Designing a nanobody against a DUF3846 domain-containing protein

The starting design was a 120-residue nanobody directed at a DUF3846 domain-containing protein from Lentisphaerota.

Target sequence: MRGIKINPADRTITEVDVPNPNKSLQGLYDLIGCDLVQLVELDRGIILCCDEEGKLKPVTGAFTFFGNEELVIAGNAVILGGDASRFGKLHENIASFDMIVQWVAPEDVPEPKITLIPLAEERI

Starting nanobody: QVQLQESGGGLVQAGGSLRLSCAASGSVFIILFTDWDRQAPGKQRELVATITSRGIKEYADSVKGRFTISRDNAKNTVYLQMNSLKPEDTAVYYCNAAILTRRLRLRQYWGQGTQVTVSS

Residues are numbered sequentially along each chain, not by an antibody scheme. All structures and outcomes here were computed by modelling and comparing complexes, and none was measured.

The binder's CDR3 lay along the target strand running from Leu36 to Leu39, pairing with its backbone and forming salt bridges to the target's Asp35 and Glu52. CDR1 touched two target stretches, Asn22 to Leu25 and the loop from Ala84 to Phe87. CDR2 also met that loop, and its Glu58 paired with the target's Lys23. This design was the first baseline, the best so far against which a trial was compared.

1. L32F/Q108E changed CDR1 and CDR3. Leu32 had rested on the target's Phe87, and the Gln108 backbone had hydrogen-bonded to the target's Tyr29. The design ranked higher and became the baseline. Phe32 spread across the target's Ala84 to Phe87, while Glu108 kept the Tyr29 bond and added packing and a hydrogen bond at the target's Leu25. The binder's Arg54 also gained a salt bridge to the target's Asp83. Either replacement may have helped.

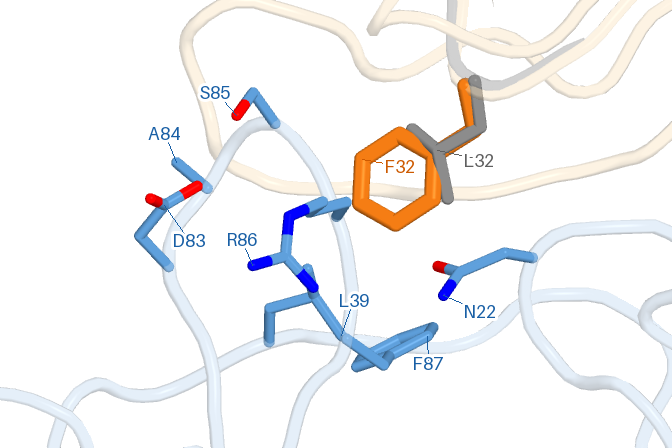
L32F beside target residues Ala84 to Phe87, with the old side chain gray, the new one orange and the target blue. Dashes in these pictures mark polar contacts in a single prediction; some don't hold up in repeat predictions, and the text doesn't count them.

2. R54D reversed a CDR2 charge. Arg54 had paired with the target's Asp83 but also lay against the positive Arg86. Predicted affinity rose, and the replacement was carried forward. Asp54 formed a salt bridge with Arg86, and the binder's Thr52 settled against the target's Lys23. Turning repulsion into attraction probably outweighed losing the Asp83 pair.

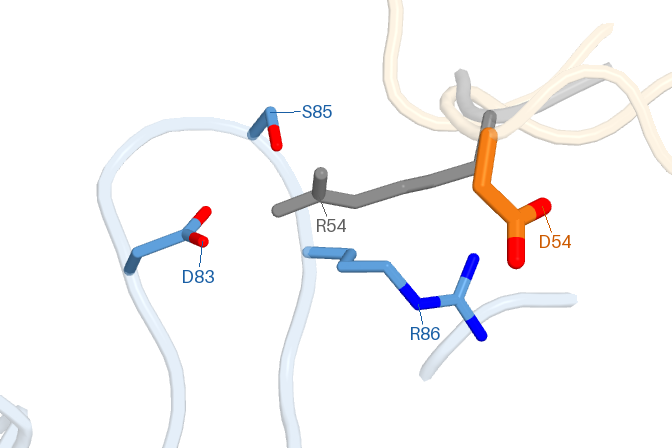
R54D with the target's Asp83, Ser85 and Arg86.

3. A98G/L106A shortened two CDR3 residues that touched the target's Leu25. Leu106 had also contacted the target's Phe87 and paired with the Val37 backbone. The design ranked far lower and could not be placed reliably on the target. Lost hydrophobic packing was a plausible cause.

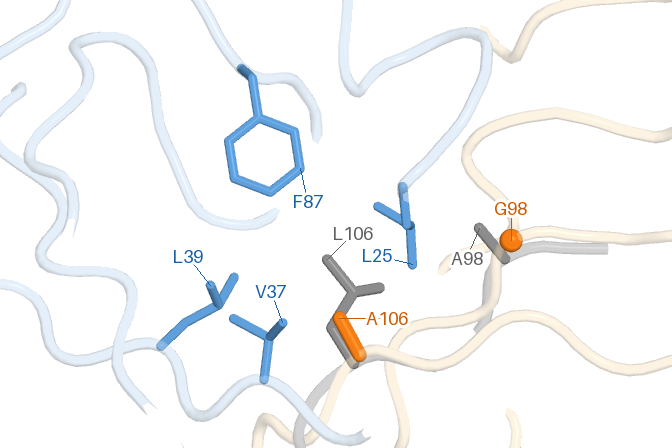
A98G/L106A with the target's Leu25, Val37, Leu39 and Phe87.

4. I30T/S53Y altered Ile30, which lay on the target's Ala84 and Ser85, and Ser53, which hydrogen-bonded to the Ser85 backbone. The pair was predicted to be neutral and was not kept. Thr30 bonded to the Ala84 backbone and Tyr53 to Ser85, but the binder's Asp54 stopped packing on the target's Arg86. Gains and losses may have cancelled.

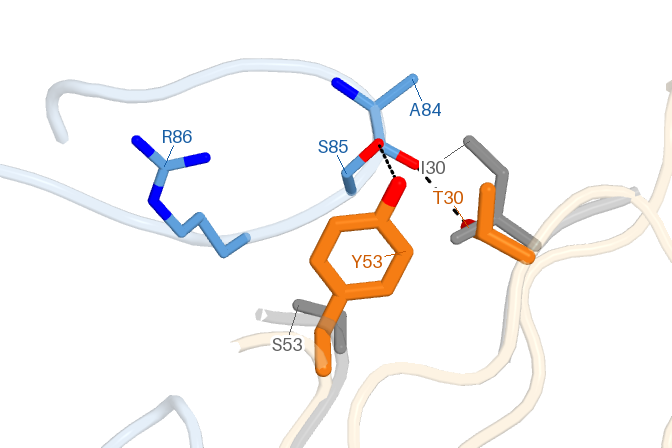
I30T/S53Y with the target's Ala84, Ser85 and Arg86.

5. L106A alone trimmed the leucine touching the target's Leu25 and Phe87. Predicted affinity fell sharply, and no dependable binding arrangement emerged. This replacement was therefore enough to account for trial 3, leaving the effect of A98G unknown.

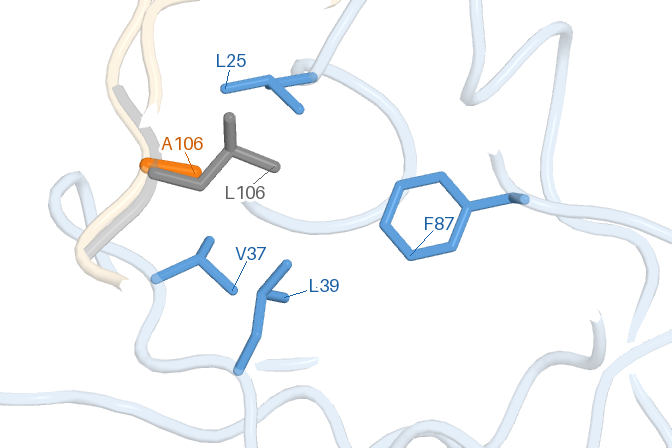
L106A with the target's Leu25, Val37, Leu39 and Phe87.

6. F33S/R107Q removed a CDR1 ring lying across the target's Asn22 to Leu25, and a CDR3 arginine that paired with the target's Asp35 and touched Leu36. The combination was predicted to be strongly deleterious. The binder's position became uncertain, and the lost ring, the lost charge or both could have been responsible.

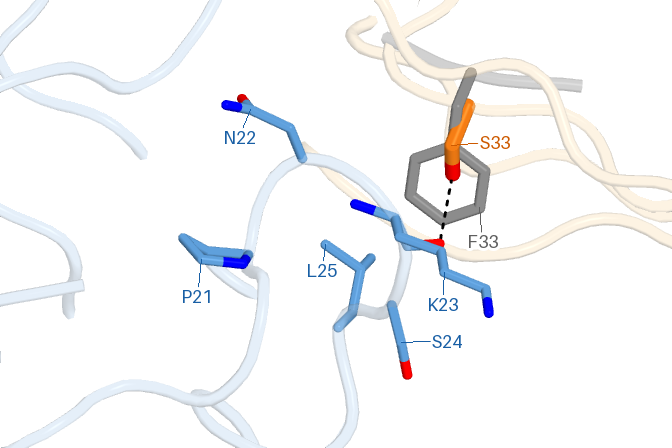
F33S with target residues Pro21 to Leu25.

7. L104M exchanged a CDR3 leucine that packed on the target's Leu39 and used its backbone to bond with Gln38 and Leu39. The ranking was essentially unchanged, so the baseline stood. Methionine preserved all these contacts, as might be expected of a similarly sized hydrophobic residue at a position working largely through its backbone.

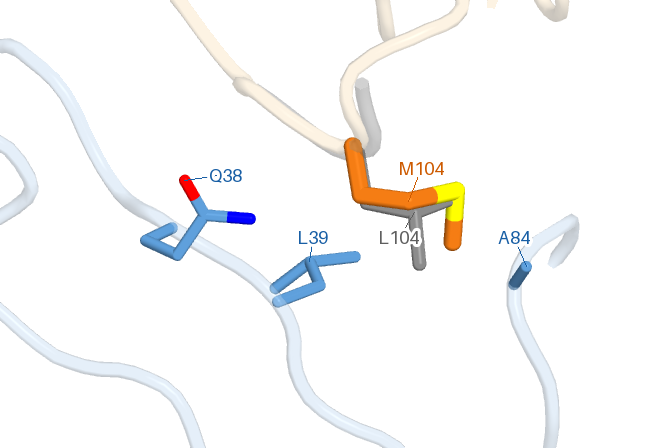
L104M with the target's Gln38, Leu39 and Ala84.

8. T52V/L106I replaced Thr52, which touched the target's Lys23, and Leu106, which touched Leu25 and Phe87. The design ranked well below the baseline. Val52 only grazed the target's Asn22 and Arg86. Ile106 kept Leu25 and the backbone pairing, but packed on the target's Val37 and Leu39 in place of Phe87. Isoleucine branches closer to the backbone and may have fitted poorly, though T52V could have contributed.

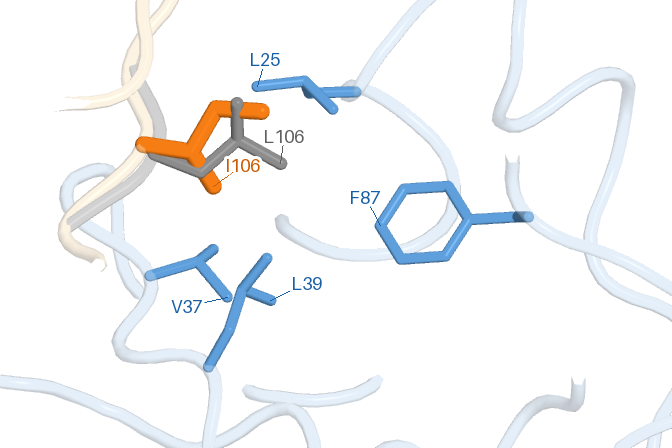
L106I with the target's Leu25, Val37, Leu39 and Phe87.

9. L100A shortened a CDR3 side chain resting on the target's Leu39. Predicted affinity fell. Ala100 made no lasting contact, and although the binder's Phe32 now reached Leu39, that apparently did not make up for the missing leucine.

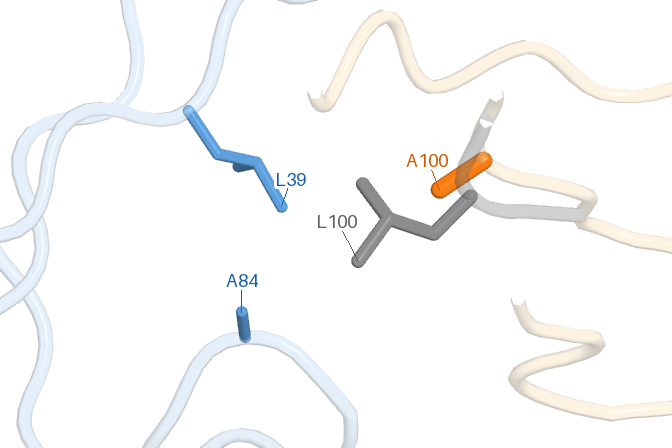
L100A with the target's Leu39 and Ala84.

10. I30H/S53E changed the isoleucine on the target's Ala84 and Ser85 and the serine bonded to the Ser85 backbone. The pair was predicted to be beneficial and entered the baseline. His30 packed on Ser85 and bonded to its backbone, while Glu53 joined Asp54 in pairing with the target's Arg86. Extra negative charge there would fit trial 2, but neither replacement was tested alone.

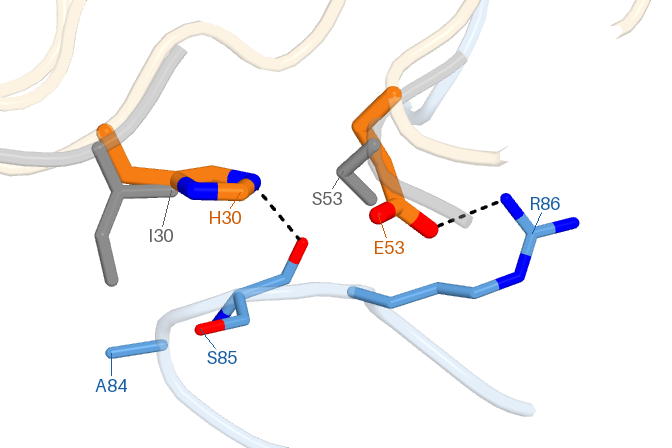
I30H/S53E with the target's Ala84, Ser85 and Arg86.

11. T101D/L104M altered Thr101, which had no stable contact, and Leu104, which lay along the target's Gln38 and Leu39. Predicted affinity held about level, and neither replacement was adopted. Asp101 found no partner, and Met104 behaved like leucine. The binder's Arg105 lost its salt bridge to the target's Glu52, and Arg107 its bond to the Asp35 backbone, suggesting that neither link was essential.

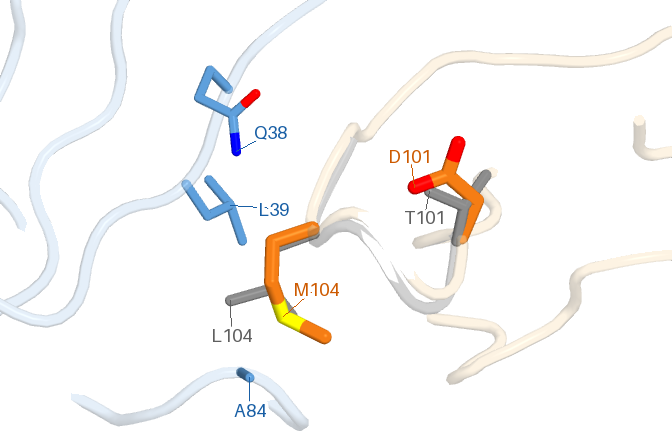
T101D/L104M with the target's Gln38, Leu39 and Ala84.

12. G55D/L106A combined a change at CDR2's Gly55, which made no persistent contact, with shortening the leucine on the target's Leu25 and Phe87. The result ranked far lower. Asp55 gained no partner, Ala106 retained only its backbone bond to the target's Val37, and the binder's Phe33 lost Leu25. Given trial 5, L106A was probably the main cause.

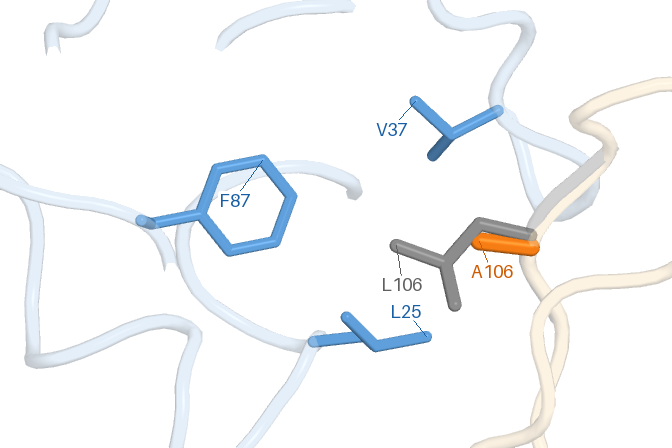
L106A with the target's Leu25, Val37 and Phe87.

13. F33L/L106I swapped Phe33, on the target's Asn22 to Leu25, and Leu106, on Leu25 and Phe87, for other hydrophobic residues. Predicted affinity fell steeply, and the modelled complex was too uncertain to interpret. Hydrophobicity alone was apparently insufficient at one or both positions.

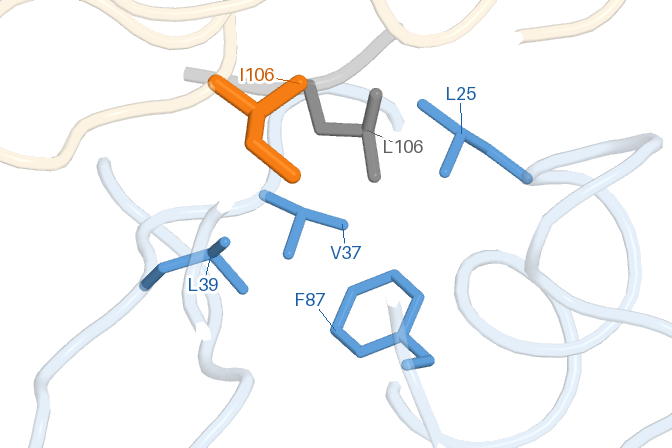
L106I with the target's Leu25, Val37, Leu39 and Phe87.

14. A98T/L100V enlarged Ala98, on the target's Leu25, and shortened Leu100, on Leu39 and Ala84. The pair was predicted to be highly deleterious. Thr98 still touched Leu25, and Val100 kept only Leu39. Elsewhere, the binder's Phe33 lost Leu25 and Arg107 lost the target's Asp35. Crowding at 98 or reduced reach at 100 may have disturbed the neighboring contacts.

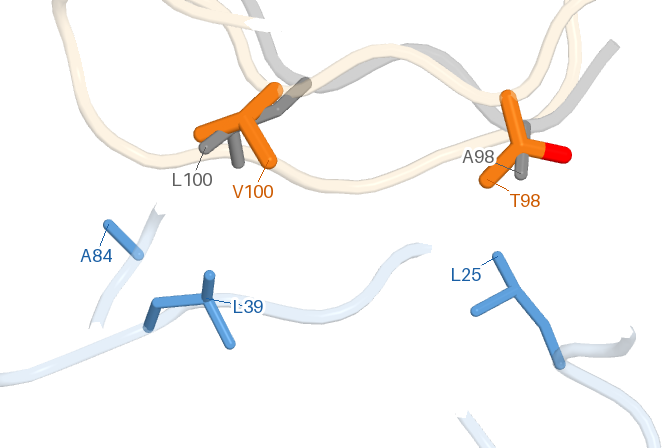
A98T/L100V with the target's Leu25, Leu39 and Ala84.

15. S27V/F32Q changed CDR1's Ser27, which had no regular partner, and Phe32, which covered the target's Ala84 to Phe87. The design ranked lower. Val27 reached the target's Glu122. Gln32 bonded to the Ala84 backbone and touched Ser85, but left Arg86 and Phe87, while the binder's His30 lost its hydrogen bond. The new polar contact probably could not replace the ring's packing, although S27V was not tested separately.

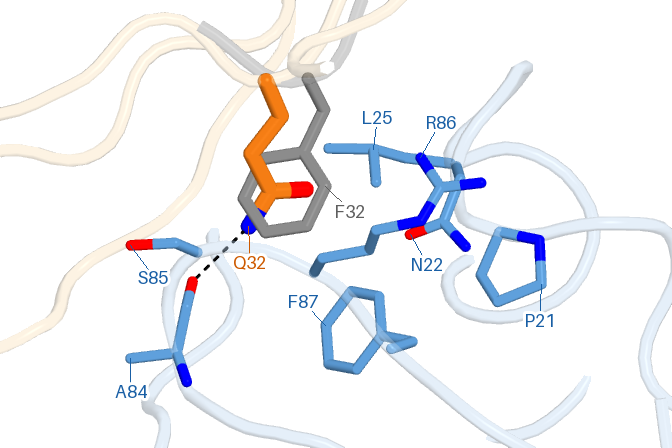
F32Q with target residues including Ala84, Ser85, Arg86 and Phe87.

16. F33N/D54G removed the ring on the target's Asn22 to Leu25 and an acid paired with Arg86. This was predicted to be severely deleterious, with no trustworthy placement of the binder. Both lost interactions may have mattered.

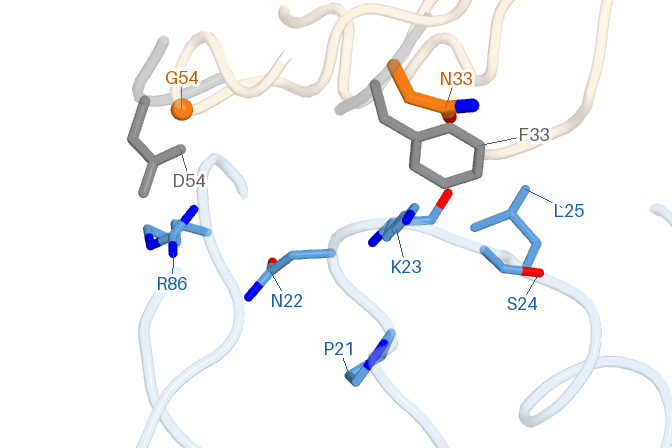
F33N/D54G with the target's Pro21 to Leu25 and Arg86.

17. L106A, alone on the current baseline, again cut back the leucine on the target's Leu25 and Phe87. It ranked much lower. The backbone bond to the target's Val37 survived, but the side-chain packing vanished and the binder's Phe33 lost Leu25. As in trial 12, Leu106 seemed to support a shared hydrophobic cluster.

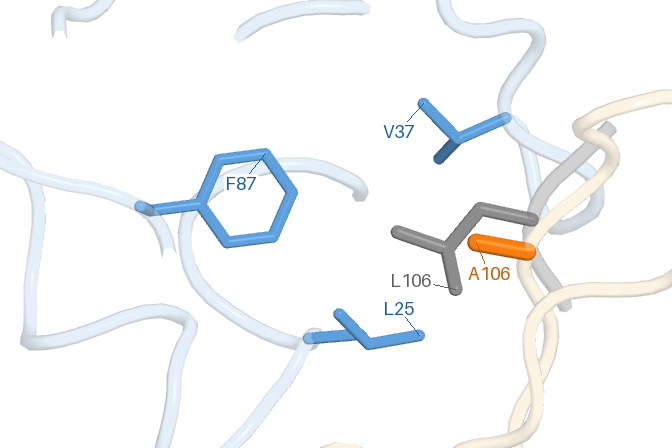
L106A with the target's Leu25, Val37 and Phe87.

The best design was that of trial 10, carrying I30H/L32F/S53E/R54D/Q108E. It ranked far higher than the start, and its interface was predicted with confidence.

Final nanobody: QVQLQESGGGLVQAGGSLRLSCAASGSVFHIFFTDWDRQAPGKQRELVATITEDGIKEYADSVKGRFTISRDNAKNTVYLQMNSLKPEDTAVYYCNAAILTRRLRLREYWGQGTQVTVSS

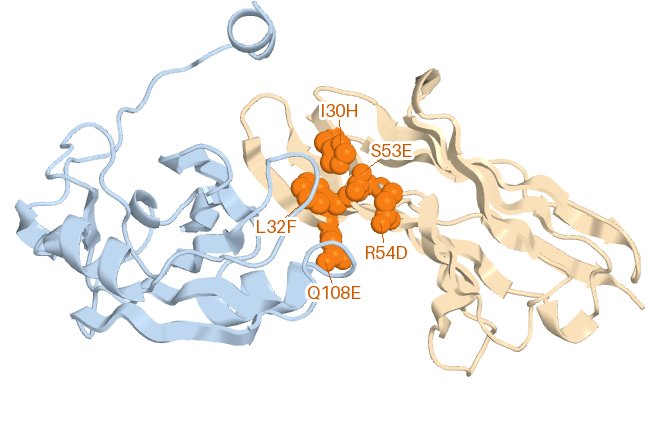
The final complex, with the target pale blue, the binder pale orange and side chains differing from the start as orange spheres.

The predictions favor a binder that pairs CDR3 with the target's Val37 to Leu39 backbone and covers Leu25, Leu39 and Phe87 with well-fitted hydrophobic side chains. Leucine at binder position 106 had the clearest support, followed by leucine at 100, while 104 accepted leucine or methionine. Phenylalanine at 32 and 33 and alanine at 98 also appeared favorable, though they were only changed in combinations.

Around this core, the predictions favor acids facing the target's Arg86, at 54 and probably 53. The best design also had His30 bonded to the target's Ser85, Glu108 at Leu25, Glu58 paired with Lys23, and CDR3 arginines paired with Asp35, Glu52 and Glu122, none assessed alone. The predictions argue against a positive charge beside Arg86, against shortening Leu100 or Leu106, and, less firmly, against isoleucine at 106 or giving up either CDR1 ring at 32 and 33.